# Editing a minibinder against a helix-turn-helix protein

The starting design was a helical minibinder of 93 residues, and its target was a helix-turn-helix domain-containing protein from Gammaproteobacteria.

Target sequence: MTFNDWVDDVGGIKPAADLLGEKPRSVRSWYHAERAPRQRSAKNIIEKSGYRVDWSGIYQPIETARVKAEAPA

Starting binder: LSAEYRFKIAIFKYNLDYYKRKLKEAEAASGDLSDLIEELESKIDEGESRLAELEAAGPDSSTREEKMDAIDEVEGEILDVIDAIEEAEAAAQ

Co-folded model of the target and the binder:
């Protein structure tokens, strides 16, 4: 499942941040694809989700947003 | 191995755009945060230097992982300064 699906499933940004031991602002930034999690944070997400979220579920939305941001160039 | 290298570069470049936007927002909104704004700009410049070193080293460099770790560390430092700026802006409300 995607990171966003998992965040919604656990009750939103605050509950997800508590489960991950991450700052709510970081989870919000990831949830909205404003920036990507660092590799350390991505590994933590995968582990804390019980492997329900995978690498693709974290980074594919970011890659999509990144490609759109580059397109006008 | 090579895919991880290219992915790290692409993701950090994406995050650098985010960090530069936060810098510009802070510059536009700030009256009294010049020290934090200067620190953010300095850390972003450091991040760009670490990126250039990783790009120059190439995917097969014996120092590849060390350079990737250095990017992760400077990224954490950038985020800490952004958090400090945002907290200071909220307190000035």
């Amino acid at each position: 499942m995607t990171f966003n699906d998992w965040v919604d499933d656990v009750g939103g940004i605050k509950p997800a941040a508590d489960l991950l031991g991450e700052k709510p602002r970081s989870v919000r930034s990831w949830y909205h694809a404003e920036r990507a999690p660092r590799q350390r944070s991505a590994k933590n997400i995968i582990e804390k989700s019980g492997y329900r979220v995978d690498w693709s579920g974290i980074y594919q939305p970011i890659e999509t947003a990144r490609v759109k941001a580059e397109a006008p160039a | 191995l090579s895919a991880e290298y290219r992915f790290k570069i692409a993701i950090f470049k994406y995050n650098l755009d985010y960090y530069k936007r936060k810098l510009k927002e802070a510059e536009a909104a700030s009256g009294d945060l010049s020290d934090l704004i200067e620190e953010l700009e300095s850390k972003i410049d450091e991040g760009e230097s670490r990126l250039a070193e990783l790009e120059a080293a190439g995917p097969d460099s014996s120092t590849r992982e060390e350079k990737m770790d250095a990017i992760d560390e400077v990224e954490g430092e950038i985020l800490d300064v952004i958090d400090a700026i945002e907290e200071a802006e909220a307190a000035a409300q």

The binder met the target with helices 1 and 3. On helix 1, Phe7, Ile11 and Tyr14 covered a patch including the target's Trp55, Tyr59 and Ile62, while Tyr14, Asn15 and Tyr18 lined the target loop from Ala33 to Ala36. Acidic residues on helix 3 faced the target's Lys23, Arg25 and Arg38.

All structures and binding changes here were computed, not measured.

## 1. E86S

The binder's Glu86 formed a salt bridge with the target's Arg25. The predicted call on E86S: about the same, so the starting design remained the incumbent. Serine hardly reached Arg25, and the neighboring Glu87 lost its bridge too, while binder Lys8 gained a hydrogen bond to target Gln39. These bridges may have contributed little, as is common for exposed ion pairs.

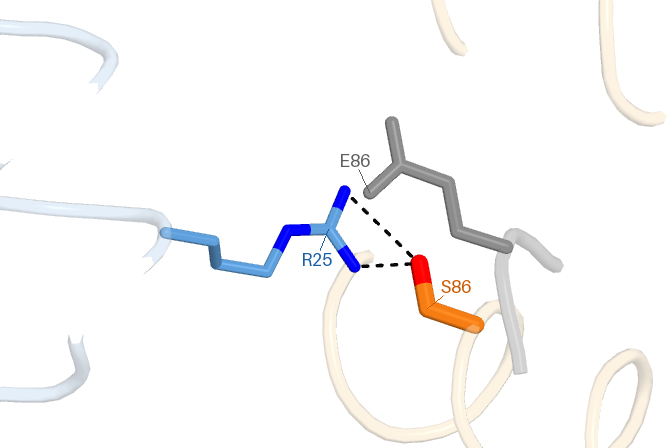
E86S beside target Arg25, with the old side chain gray, the new one orange and target residues blue. The close-ups each come from a single predicted structure, whose polar contacts are dashed; the text follows the consensus of the predictions, so the two can differ.

## 2. E89I

Glu89, on binder helix 3, had no lasting contact with the target. For predicted binding, E89I was inconsequential, and it was dropped. Isoleucine found no partner either, and small packing losses on helix 1 carried no evident cost.

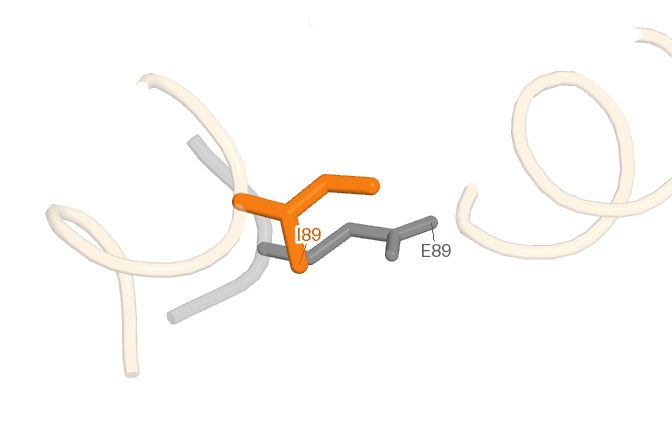
E89I, with no target residue close enough to draw.

## 3. Y14E+N15Y

Binder Tyr14 hydrogen-bonded to the backbone of target Ala33 and lay against Arg35, Ile62, Ala65 and Arg66. Binder Asn15 touched target Arg35 and bonded to the backbone of Ala36. Y14E+N15Y greatly weakened predicted binding and was discarded. The variant could not be placed reliably on the target. Losing a well-packed ring or crowding the loop could each explain that, but the edits were not separated.

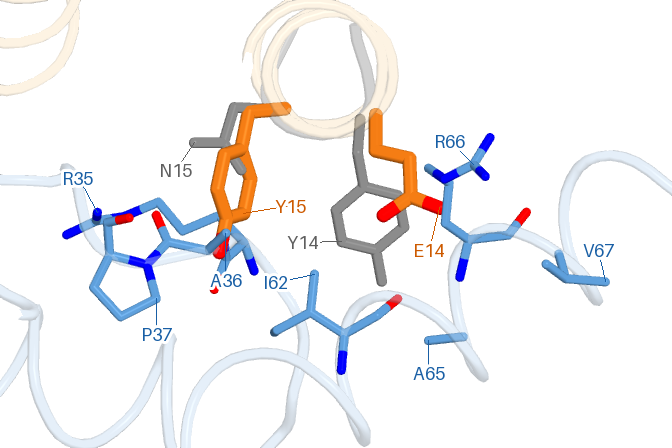
Y14E+N15Y laid onto the earlier pose, near target residues including Arg35, Ala36, Ile62 and Arg66.

## 4. D80N

Asp80, on binder helix 3, had no steady partner on the target. The D80N variant's modelled binding was on par with that of the incumbent, which stayed. Asparagine made no steady contact either, suggesting that this charge mattered little.

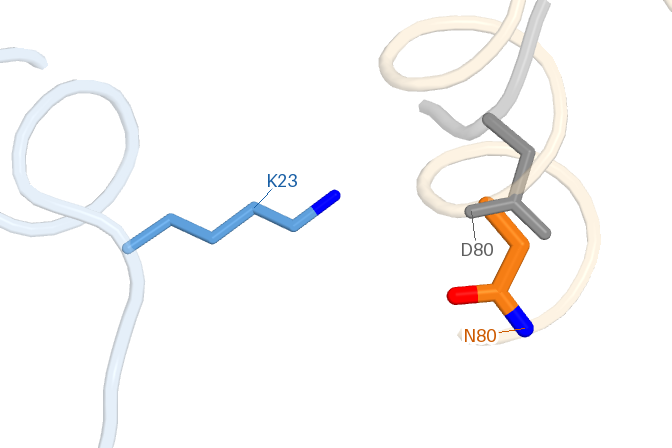
D80N near target Lys23.

## 5. I11M

Ile11, on binder helix 1, rested against the target's Ala36 and Tyr59. Given I11M, the binder was predicted to bind better, and this design became the incumbent. Methionine kept both contacts and added target Ile62, while the binder's Lys8, Asp69 and Asp72 gained hydrogen bonds to target Gln39 or the Arg40 backbone. A longer, unbranched side chain probably fitted the hydrophobic patch more comfortably.

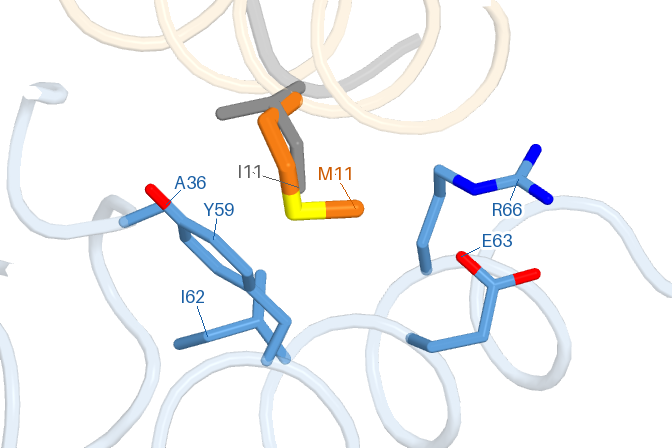
I11M among target Ala36, Tyr59, Ile62, Glu63 and Arg66.

## 6. S34T

Ser34 sat on binder helix 2, outside the interface. With S34T, computed binding came out about equal to the incumbent's, and the edit was not kept. Threonine's extra methyl group brought no new target contact.

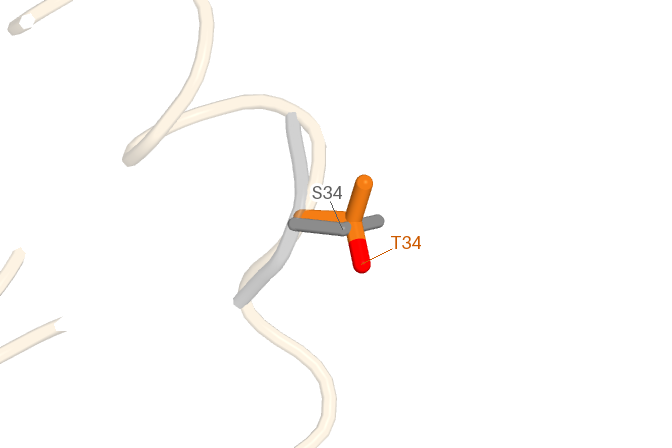
S34T, with no target residue within drawing range.

## 7. L1M+E38A+I78A

None of the binder's Leu1 at the N-terminus, Glu38 on helix 2 or Ile78 on helix 3 steadily touched the target. The predicted call on L1M+E38A+I78A: better, and all three were carried forward.

The replacements also stayed off the target. Elsewhere, binder Glu4, Phe7 and Ala10 gained packing against target Trp55, Ser56 and Tyr59, respectively, while other contacts lapsed, including Met11's with target Ile62. The binder may have settled differently, but no single edit could be credited.

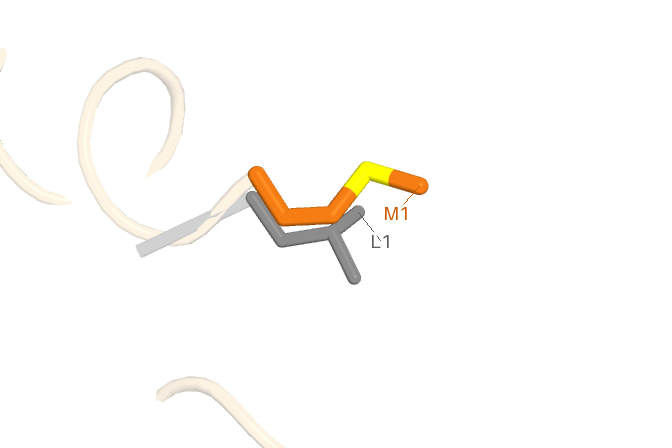
L1M, with the old binder laid onto the new pose and no target residue near enough to show.

## 8. K8E+Y18V

Binder Lys8 hydrogen-bonded to target Gln39, and binder Tyr18 leaned on target Glu34 and Arg35. For predicted binding, K8E+Y18V was harmful, so the incumbent stayed. Glu8 lay against target Gln39 and Trp55 without the hydrogen bond, and Val18 scarcely reached the loop. Lost aromatic packing was a plausible cause, though the charge reversal could also have contributed.

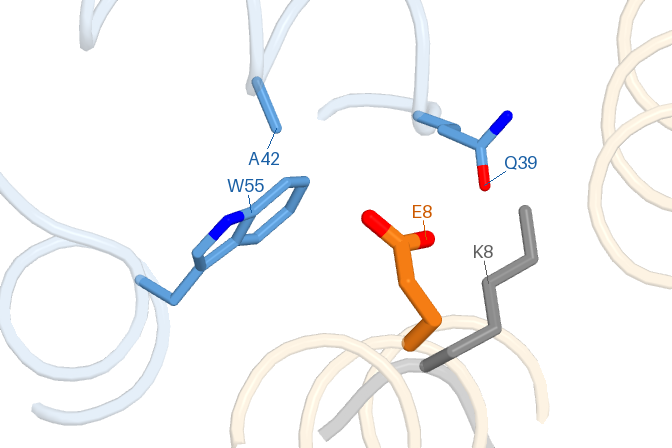
K8E beside target Gln39, Ala42 and Trp55.

## 9. E75D

Glu75, on binder helix 3, lay against the target's Arg38. E75D sharply weakened modelled binding and was rejected. Aspartate only grazed Arg38, and helix 1 lost contacts with target Gln39, Ser56 and Tyr59. Because aspartate keeps the charge but is one methylene shorter, reach appeared to matter here.

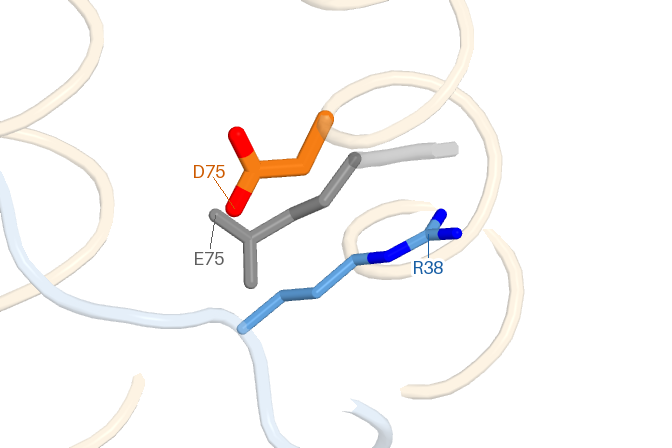
E75D next to target Arg38.

## 10. A10L+N15H+D69Y

Binder Ala10 touched target Tyr59, while Asn15 and Asp69 hydrogen-bonded to the target's Ala36 backbone and Gln39, respectively. Given A10L+N15H+D69Y, the binder was expected to bind far worse, and the incumbent stood. No trustworthy arrangement of the complex emerged. Asn15 was a suspect, having also changed in design 3, but any of the larger side chains might have interfered.

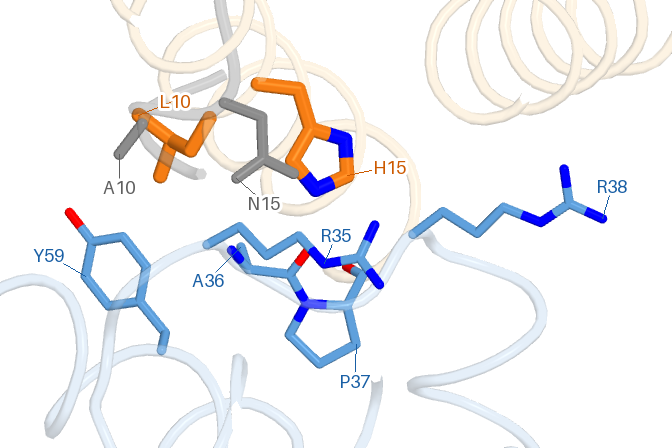
N15H and A10L with target Arg35, Ala36, Pro37, Arg38 and Tyr59.

## 11. F7I+A10W+D72S

Binder Phe7 covered target Trp55, Ser56 and Tyr59, the last shared with Ala10. Binder Asp72 formed a salt bridge with target Arg38 and hydrogen bonds along Arg38 to Arg40. With F7I+A10W+D72S, predicted binding came out about level with the incumbent's, and none was kept.

Ile7 retained the same partners, and Trp10 extended to target Ile62, Glu63 and Arg66. Ser72 lost the salt bridge but still hydrogen-bonded to Arg38 and the Arg40 backbone. Gains and losses may have cancelled, or each edit may have been tolerated.

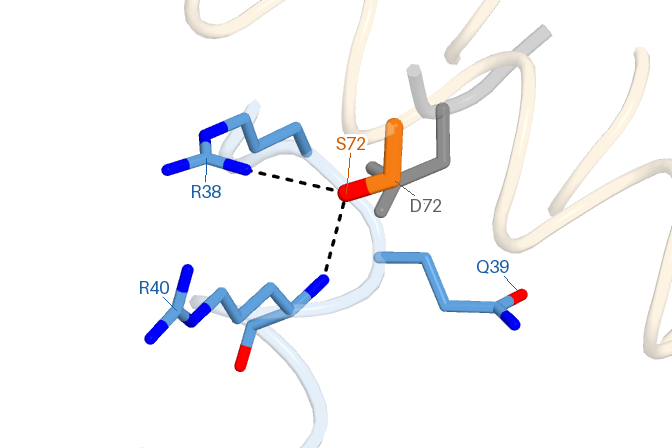
D72S beside target Arg38, Gln39 and Arg40.

## 12. Y5E

Tyr5, on binder helix 1, made no persistent target contact. The predicted call on Y5E: better, giving a new incumbent. Glu5 did not engage the target either. Binder Lys8 and Met11 picked up target Trp55 and Ile62, respectively, and hydrogen bonding to target Gln39 passed from Lys8 and Asp69 to the binder's Met68 backbone. Extra negative charge may have suited this arginine-rich surface, though no direct contact explained the gain.

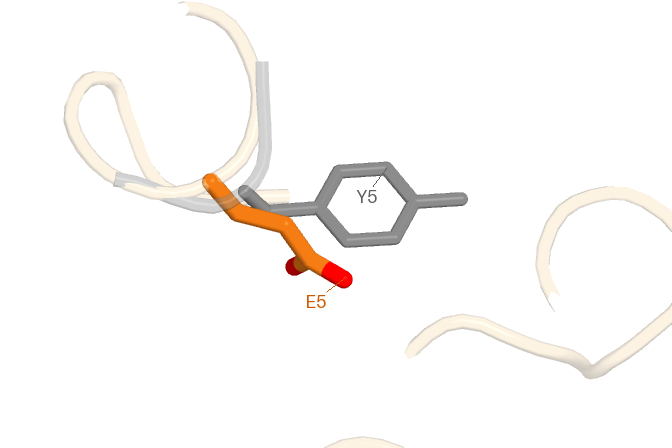
Y5E, with no target residue near enough to draw.

## 13. K8S+N15K+E86Q

Binder Lys8 touched target Gln39 and Trp55, Asn15 held the target's Ala36 backbone, and Glu86 paired with target Arg25. For computed binding, K8S+N15K+E86Q was very harmful, and it was set aside. The binding geometry was too uncertain to describe. Lysine at position 15 might have sacrificed a hydrogen bond while bringing positive charge near target Arg35 and Arg38, but its effect was not isolated.

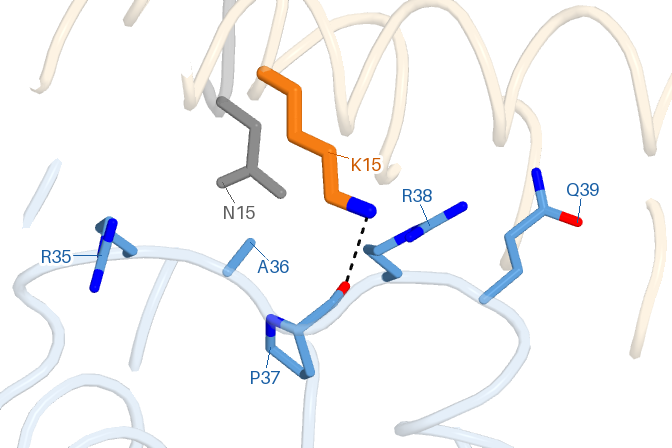
N15K beside the target stretch from Arg35 to Gln39.

## 14. E4F+E75D

Binder Glu4 rested on target Trp55, and binder Glu75 on target Arg38. E4F+E75D weakened predicted binding severely, leaving the incumbent in place. Phe4 still met Trp55, but Asp75 again fell almost short of Arg38, and helix 1 contacts shifted. Given design 9, E75D was probably enough to account for the loss.

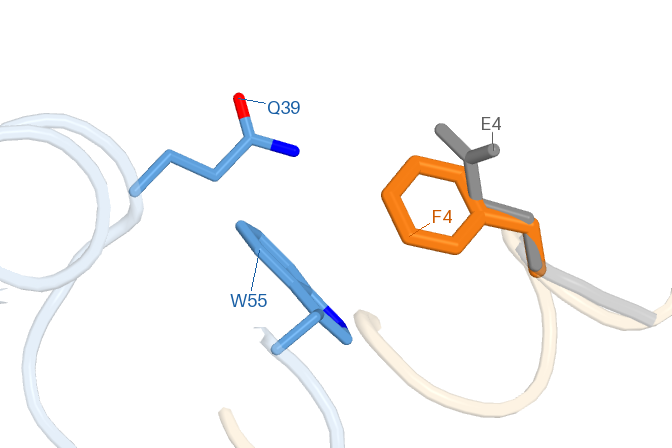
E4F near target Gln39 and Trp55, with the old binder laid onto the new pose.

## 15. E75M

The incumbent's Glu75 still lay against target Arg38. The E75M variant's modelled binding was weaker than the incumbent's, so glutamate stayed. Methionine made no stable target contact despite its length. Together with the larger loss from aspartate, this suggested that the position needed both reach and a carboxylate.

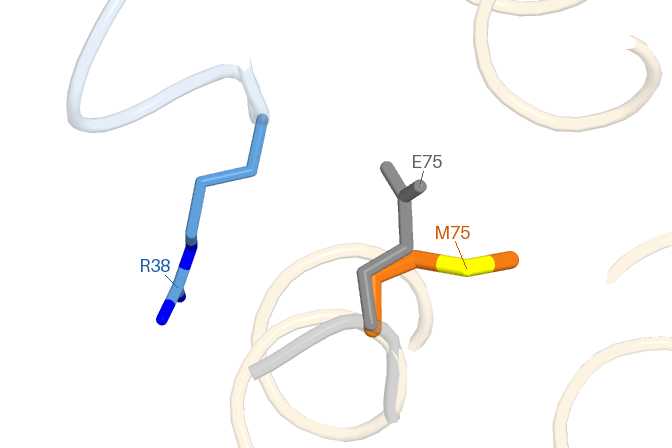
E75M near target Arg38.

## 16. R50L+M68L

Arg50, on binder helix 2, had no regular target partner, while Met68 on helix 3 hydrogen-bonded through its backbone to target Gln39. Given R50L+M68L, the binder was predicted to bind better, and both edits were kept. Leu50 stayed off the target, Leu68 preserved the backbone bond, and binder Met11 lost touch with target Ile62. The contacts did not explain the improvement or reveal which edit caused it.

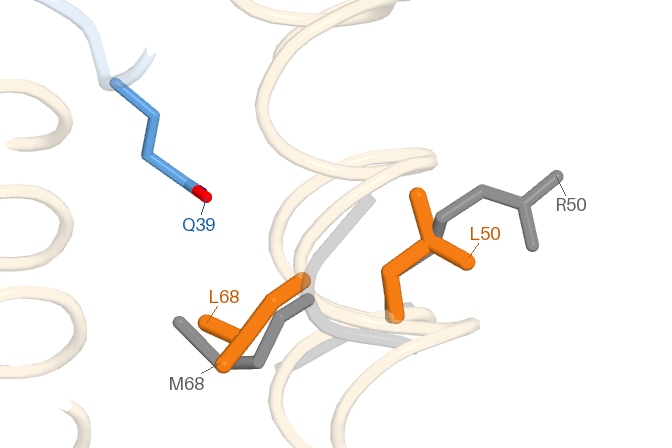
M68L and R50L, with target Gln39.

## What this target wants from a binder

Design 16 was the best overall, with predicted binding far better than the start's and a confidently modelled interface. It carried L1M+Y5E+I11M+E38A+R50L+M68L+I78A.

Final binder: MSAEERFKIAMFKYNLDYYKRKLKEAEAASGDLSDLIAELESKIDEGESLLAELEAAGPDSSTREEKLDAIDEVEGEALDVIDAIEEAEAAAQ

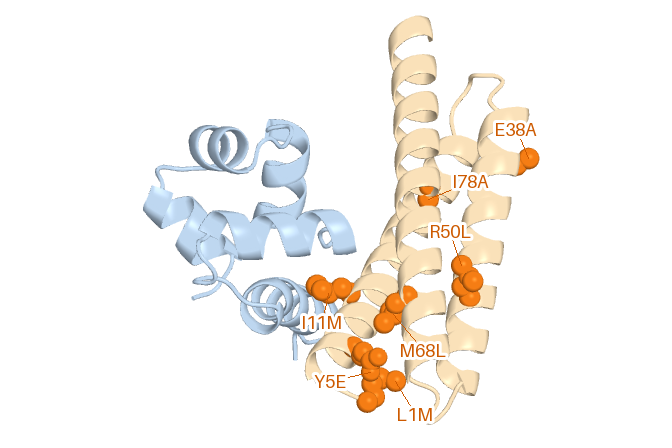
The final complex, with the target pale blue, the binder pale orange and side chains that differ from the start as orange spheres.

On binder helix 1, the predictions favored hydrophobic side chains over the target's Trp55 and Tyr59: methionine at position 11 and phenylalanine at 7, where isoleucine was tolerated in one combination. Along the target's Ala33 to Ala36 loop, they favored keeping the binder's aromatic Tyr14 and Tyr18 and its small, hydrogen-bonding Asn15.

On helix 3, they favored glutamate at 75 against target Arg38, with a hydrogen-bonding residue retained at 72. Binder Leu79 covered target Arg35, and the acidic Asp83 and Glu86 paired with target Arg25, although Glu86 appeared dispensable. Several retained edits lay outside the interface, so such positions also deserve attention.

The predictions argued against shortening Glu75 or making it nonpolar. They also counseled caution with Tyr14, Asn15 and the Lys8 and Tyr18 pair. Every design that replaced Asn15 fared far worse, though each carried other edits too.